Scientist: The target is a DUF2835 domain-containing protein from Alteromonadaceae, possibly just one domain of it, and the design is a 75-residue minibinder.

Target sequence: MKIYFFNLRLSYEECRPLYLGTVQNMIVRTDSGERVQLPVANLRPYVEMQGLQGRFRLMVNEQNKIHSLERVS

Starting binder: MKKKLRVSVILIDKNGNTRELMEVEIKDKESLKEFIDIIAEAKRKKLGENVKFIIDGEDEDEDYVITFKVEEVEE

The two are predicted to dock like this:
Amino acid sequence: MKIYFFNLRLSYEECRPLYLGTVQNMIVRTDSGERVQLPVANLRPYVEMQGLQGRFRLMVNEQNKIHSLERVS
Amino acid sequence: MKKKLRVSVILIDKNGNTRELMEVEIKDKESLKEFIDIIAEAKRKKLGENVKFIIDGEDEDEDYVITFKVEEVEE
Repeated sequence: MKIYFFNLRLSYEECRPLYLGTVQNMIVRTDSGERVQLPVANLRPYVEMQGLQGRFRLMVNEQNKIHSLERVS
Repeated sequence: MKKKLRVSVILIDKNGNTRELMEVEIKDKESLKEFIDIIAEAKRKKLGENVKFIIDGEDEDEDYVITFKVEEVEE
């Protein structure tokens, strides 16, 4: 199991493409420098009035399949 | 078959410093304009009309430049 942390700071208006089907994946840069591709469906639940803000913990298995994604702050 | 596009949205400040605002993978070239229009509108609301938007472009003589760097991605 691999664990990554990353931060997102998107305004509410900037999150609109995540709902339109035009954007399939978001690429995030982890604290350790990796670029990780996430399906936008995993991020939509975290969009709030202030947009997509926060620090996230991503857990993936040894085959780089997503085990969990949680906002931790 | 059809290539996906990776789009990086990058802010360049007046000193030439860059900050990546977001990076996404969009389905196809037809979706590119819609994505850019939405992001540009959102950023213009926050930064005012002194921000310039460029696709794969060079630095300009503005206080803020947001560039969209577009790459084709193989599956």

Where is the site?

Colleague: It spans the target's strand around N25 and I27, neighbouring R35, a loop bearing T22 and V23, and a helix carrying E13, E14 and P17. The binder pairs its second strand with that strand and lays its helix against the loop and helix. All structures and binding effects here are model predictions, not experimental findings.

Scientist: Each round modifies the parent sequence, the best design so far. Do E23Y, K27M and A42N favour binding?

Colleague: They are predicted to disfavour it, so the parent stays. Binder Y23 keeps the backbone hydrogen bond to target I27, but only packs on target R35, where glutamate forms a salt bridge. Binder M27 adds packing on target T22, while binder N42 hydrogen-bonds to target E13's backbone and leaves E14. The lost charge pair may contribute.

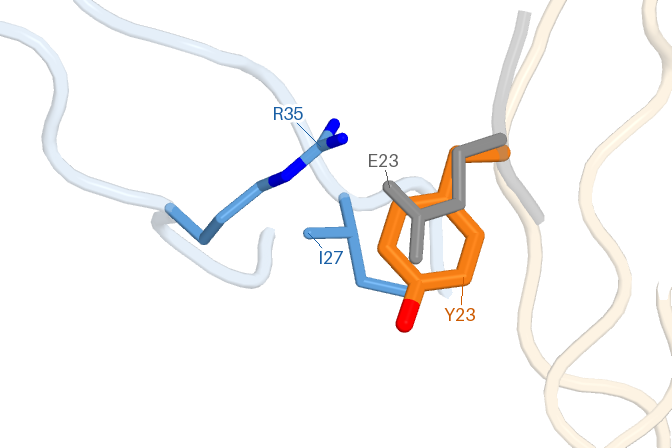
E23Y near target I27 and R35, with the old side chain gray, the new one orange and target residues blue. Throughout, dashed lines are the polar contacts of just the one model drawn; the text goes by what most predictions agree on, which may be fewer bonds.

Scientist: Rank L21I, I26V, S31K and E49D against the parent.

Colleague: The variant is predicted to be stronger and becomes the parent. Binder V26 keeps target V23 but loses T22, which binder K31 touches as serine did. Binder I21 only grazes the target, and D49 has no steady contact. These contacts don't explain the gain.

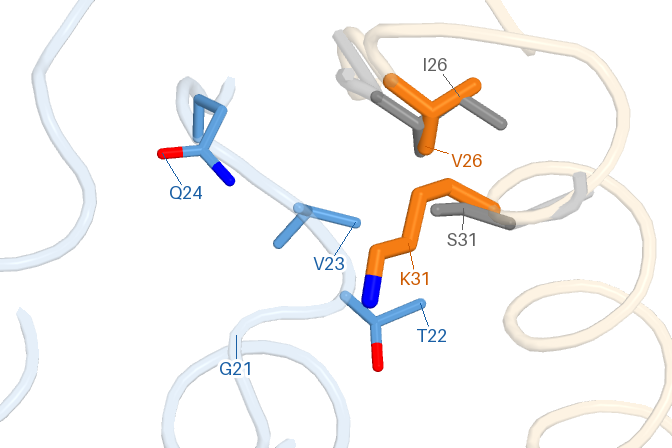
I26V and S31K near target T22 and V23.

Scientist: Which way does binding move with R19M and M22K?

Colleague: Sharply downward in the prediction, with no reliable pose, so neither is kept. In the parent's second strand, M22 packs on target L10. Lysine plausibly suits that greasy contact poorly, outweighing any relief from moving binder R19's charge away from target R9.

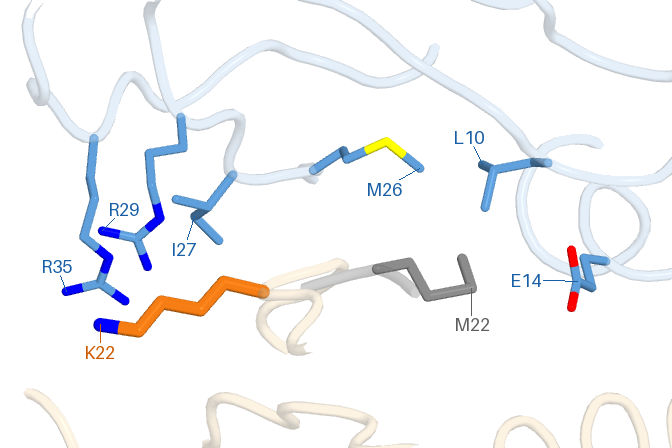
M22K near target L10 and M26, overlaid on the parent's pose.

Scientist: Could K43M and E60K give a tighter hold?

Colleague: Yes, the modelled hold tightens, and both carry forward. In the binder's helix, M43 packs on target E14 in place of lysine's salt bridge, and binder K46 now pairs with that glutamate. Gaining packing while retaining a charge partner may help. Binder K60, in a loop, has no steady contact.

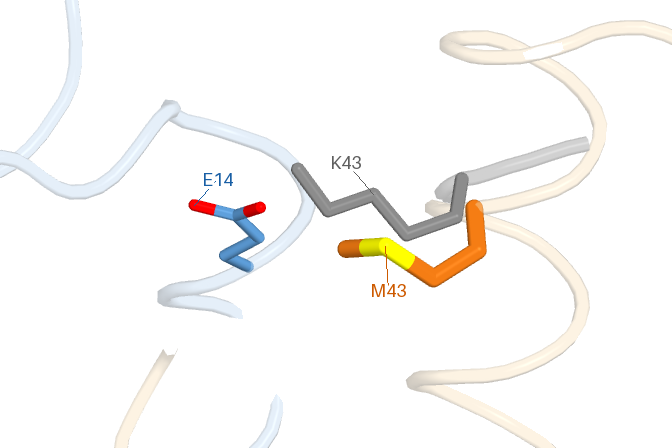
K43M near target E14.

Scientist: Are V24I and F35I favourable?

Colleague: They strongly disfavour predicted binding and are dropped. Binder I24 adds contact with target M26, but binder I35 trades target P17 for T22. Binder V26 and I39 also lose their packing. Phenylalanine's broad ring may be needed to span target P17 and V23, though either swap could be responsible.

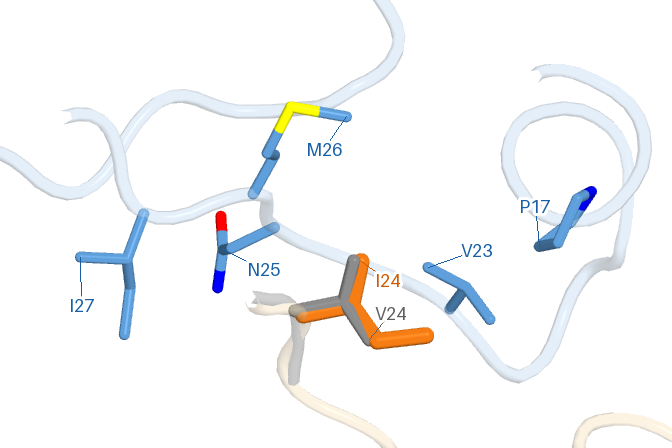
V24I near target V23 and M26.

Scientist: Which binds more strongly, the parent or a variant with E23R, E25D, K31E and K46D?

Colleague: The parent, by a wide predicted margin, and the variant has no dependable pose. The swaps reverse the binder charges facing target R35 and E14, probably turning attraction into repulsion. Aspartate may also be too short to copy binder E25's hydrogen bonds to target N25 and Q37.

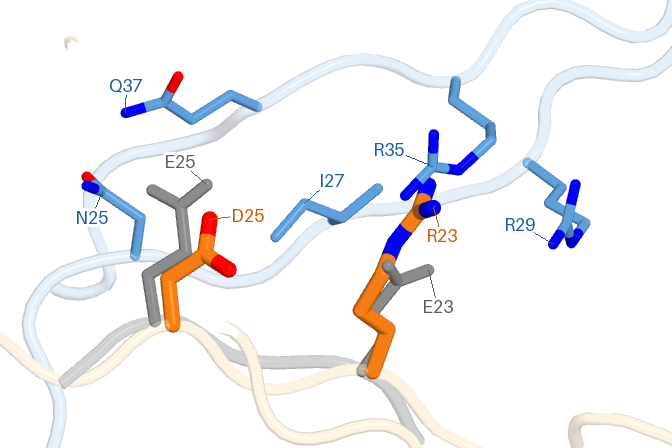
E25D and E23R near target N25, R35 and Q37, overlaid on the parent's pose.

Scientist: What direction do M43L and I55V take?

Colleague: Predicted binding deteriorates, so the parent stands. Binder L43 hardly reaches target E14, perhaps because branched leucine lacks methionine's flexible reach. Position 55, in the binder's third strand, has no steady contact either way, yet binder E25 loses packing on target N25 and I27.

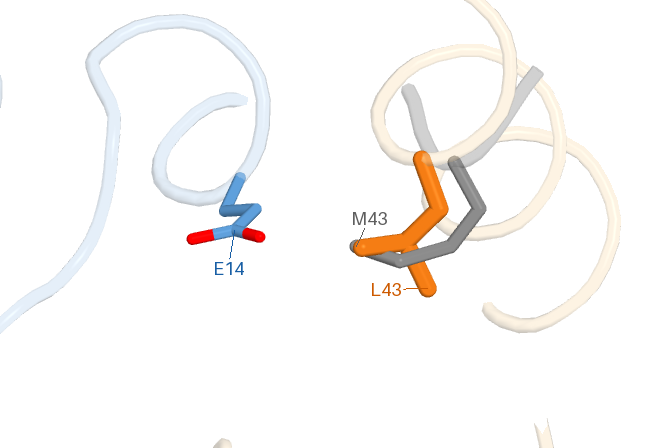
M43L near target E14.

Scientist: Might E25V, E34Y and K46A tighten the grip?

Colleague: No, the computed grip is much looser, and they are discarded. Binder V25 preserves the backbone pairing, but its nonpolar side chain cannot hydrogen-bond to target N25 or Q37. Binder A46 gives up the salt bridge to target E14, while Y34, like the glutamate, merely brushes target T22. The polar losses are the likely cost.

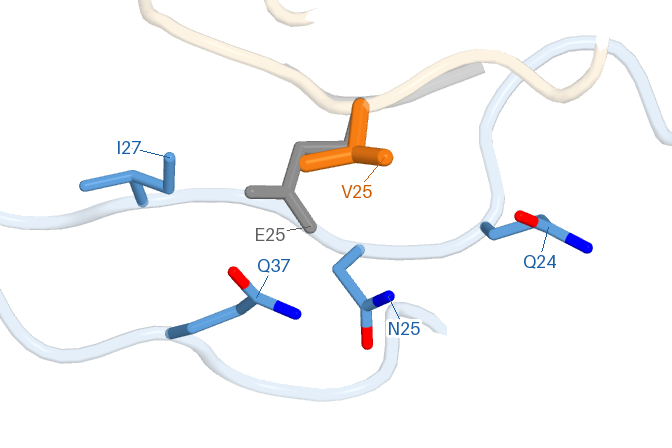
E25V near target N25 and Q37.

Scientist: Do I39T and A42F help or hinder?

Colleague: They hinder predicted binding, leaving the parent unchanged. In the binder's helix, smaller T39 loses isoleucine's packing on target E14. Binder F42 touches only target E13, whereas alanine touches E14 too. A small residue may let the helices sit closer.

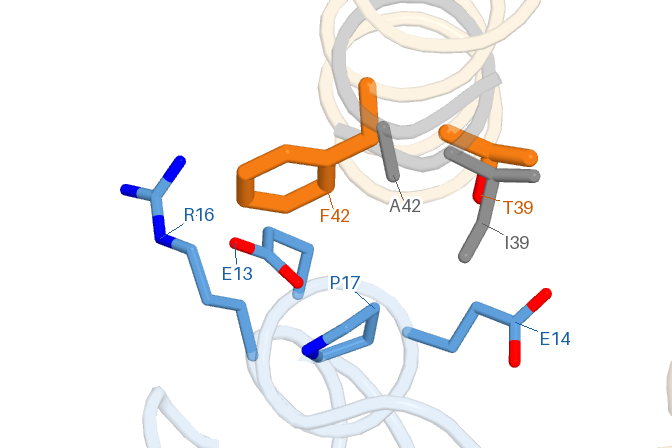
A42F and I39T near target E13 and E14.

Scientist: How do R6K, E25Y, E34Y and K45H together rank against the parent?

Colleague: The parent is predicted to bind far more strongly and stays. The variant's placement is uncertain. In the parent, R6 packs on target I27, while E34 and K45 barely meet the target. Bulky tyrosine may be unable to reproduce binder E25's hydrogen bonds, but no swap is isolated.

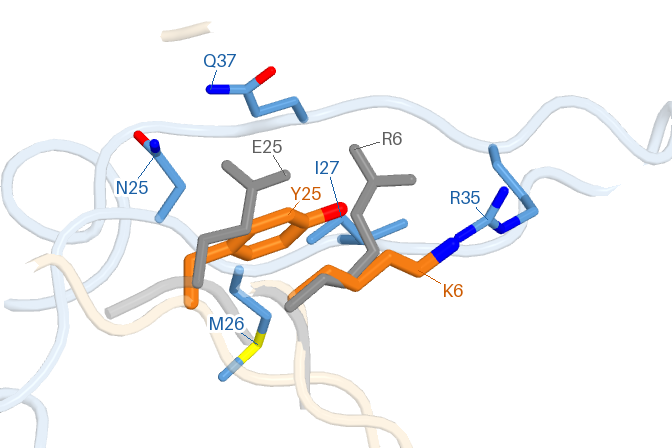
E25Y and R6K near target N25, I27 and Q37, overlaid on the parent's pose.

Scientist: Does binding rise or fall with E23L and K31E?

Colleague: It is predicted to fall steeply, so both are rejected. Binder L23 retains the backbone bond to target I27 and packs on R35, but the salt bridge goes, as with tyrosine. Binder E25 also loses its hydrogen bond to target Q37, while binder E31 still touches target T22. Packing seems a poor substitute for charge pairing.

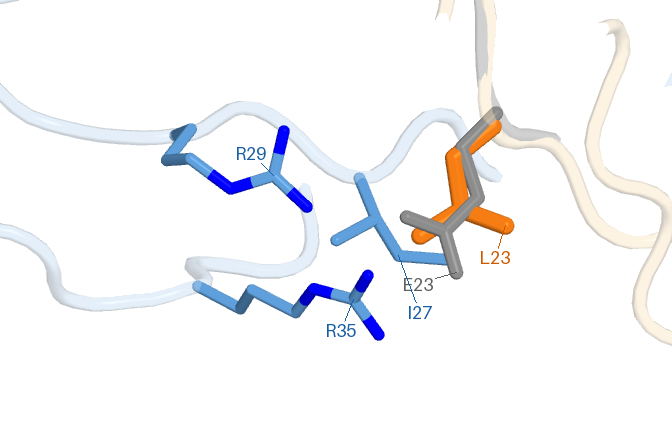
E23L near target I27 and R35.

Scientist: Would E23K and V24R hold the target more tightly?

Colleague: No, the expected hold is far looser, with no credible pose, and the parent remains. Binder K23 would face the like charge of target R35, and binder R24 would put a long, charged group where valine packs on target V23. Either could disrupt the strand pairing.

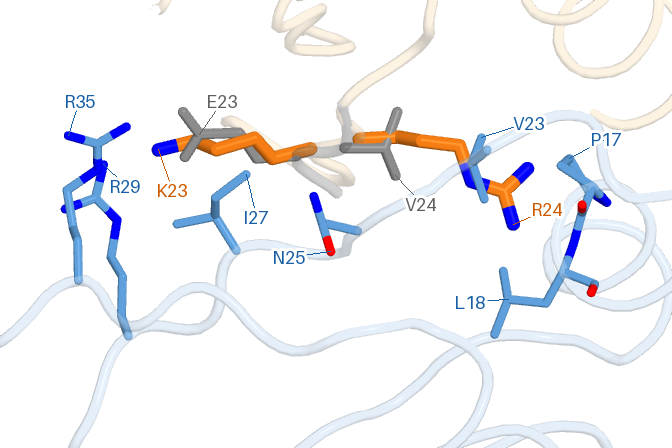
E23K and V24R near target V23 and R35, overlaid on the parent's pose.

Scientist: Is binding favoured by I21T, E34L and K46V?

Colleague: It is heavily disfavoured in the prediction, so none carries forward. The pose is unresolved. The parent's I21 and E34 only skim the target, making the removal of binder K46's salt bridge to target E14 the clearest suspect, though effects on the binder's fold are possible.

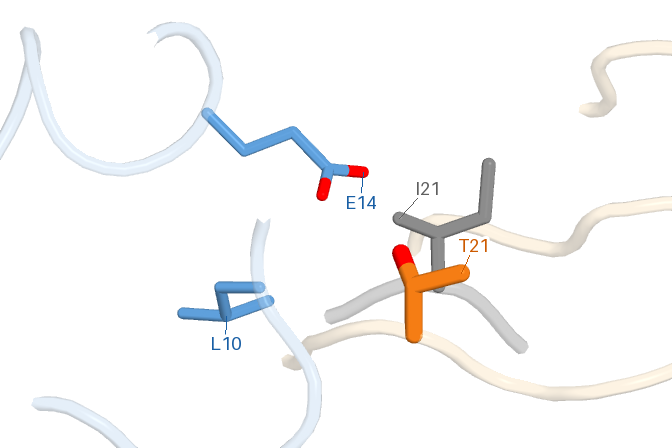
I21T near target L10 and E14.

Scientist: Compare I21K, E25S and A42K with the parent.

Colleague: The parent remains, far ahead in predicted binding, and the variant finds no convincing pose. Serine is probably too short to replace binder E25 at target Q37. Binder K42 could crowd target E13 and E14 despite its complementary charge, and binder K21 brings charge near nonpolar target L10.

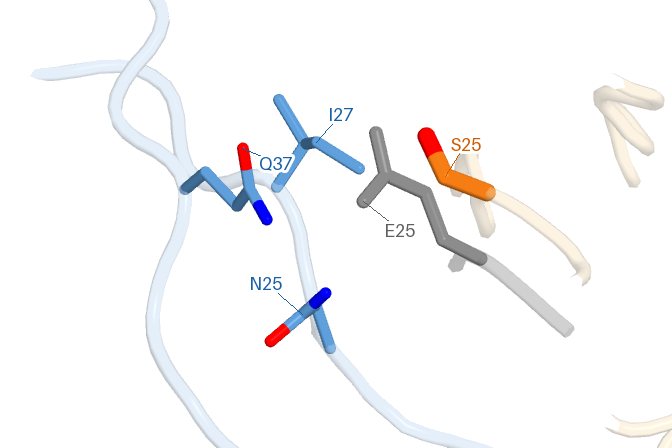
E25S near target N25 and Q37, overlaid on the parent's pose.

Scientist: Where do R19E, E20A and I54V move binding?

Colleague: Upward: predicted binding improves, making this the parent. Binder E19 forms a salt bridge with target R9, where arginine had no steady contact. Binder A20 surrenders a salt bridge with target R29, and binder V54 makes no steady contact. The new charge pair plausibly outweighs the lost one.

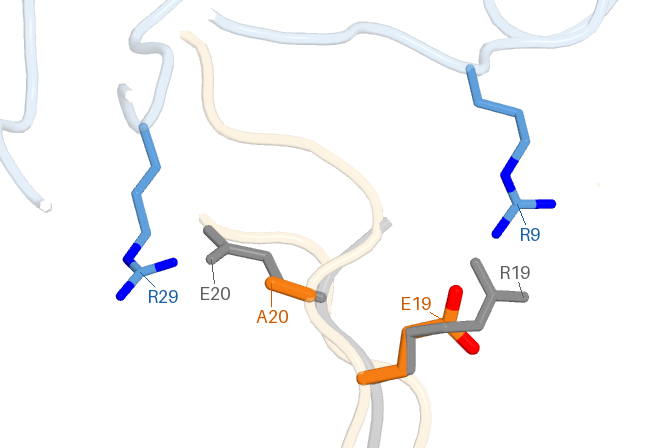
R19E and E20A near target R9 and R29.

Scientist: Can E19D, A42F and K46S firm up the hold?

Colleague: No, the modelled hold weakens greatly, with no trustworthy pose, so the parent is retained. Shorter binder D19 may not reach target R9, binder S46 cannot form a salt bridge with target E14, and phenylalanine again adds bulk against the target's helix.

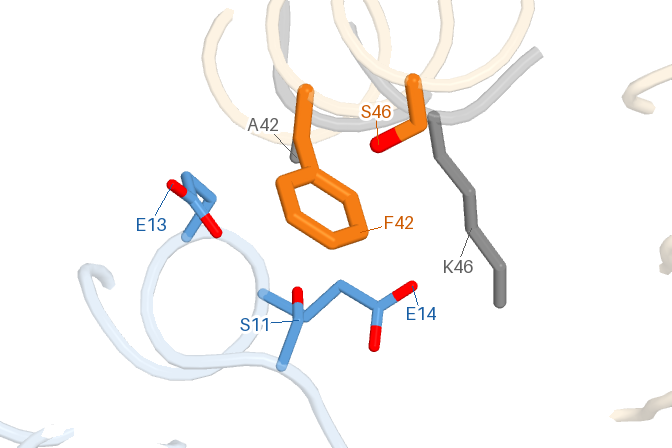
A42F and K46S near target E13 and E14, overlaid on the parent's pose.

Scientist: Do M22D, E23L, K31E and F35A favour binding?

Colleague: They are predicted to disfavour it severely and are set aside. No pose is well supported. The swaps put charge against target L10, remove the partner of target R35, and strip the ring from target P17 and V23. Any of these could matter, as could the charge reversal beside target T22.

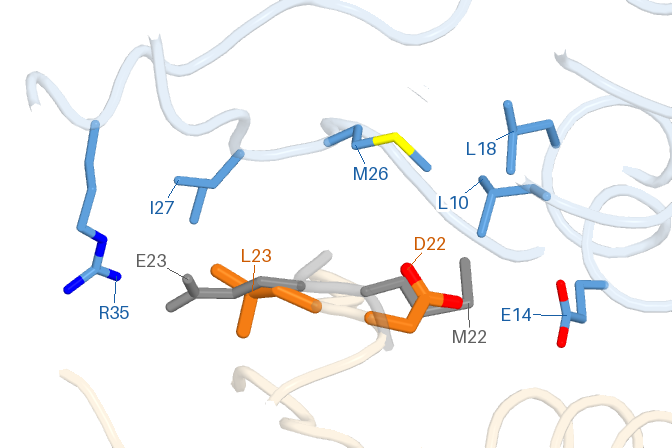
E23L and M22D near target L10 and R35, overlaid on the parent's pose.

Scientist: Which design is best overall?

Colleague: The one combining L21I, I26V, S31K, E49D, K43M, E60K, R19E, E20A and I54V. It is predicted to bind far better than the start, with a confidently modelled interface.

Final binder: MKKKLRVSVILIDKNGNTEAIMEVEVKDKEKLKEFIDIIAEAMRKKLGDNVKFVIDGEDKDEDYVITFKVEEVEE

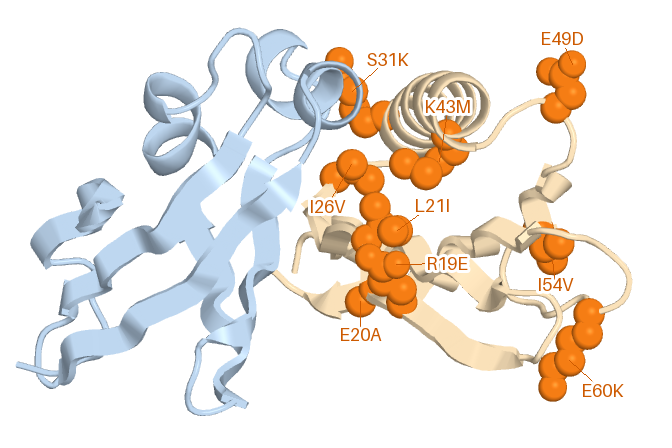
The final complex, with the target pale blue, the binder pale orange and side chains differing from the start as orange spheres.

Scientist: What does this target want from a binder?

Colleague: Every round combines swaps, so individual preferences are inferred. The predictions favour a binder strand paired with the target's backbone, carrying glutamates at 19 for target R9, at 23 for target R35, and at 25 for target N25 and Q37. Nonpolar binder M22, V24 and V26 cover target L10 and V23.

On the binder's helix, they favour aromatic F35 across target P17 and V23, isoleucines at 38 and 39 against target P17, and small A42, flexible M43 and positive K46 around target E14. Avoid charge at binder positions 22 and 24, bulk at 42, shrinking 35 or 39, and trading the polar contacts of 23, 25 and 46 for packing alone.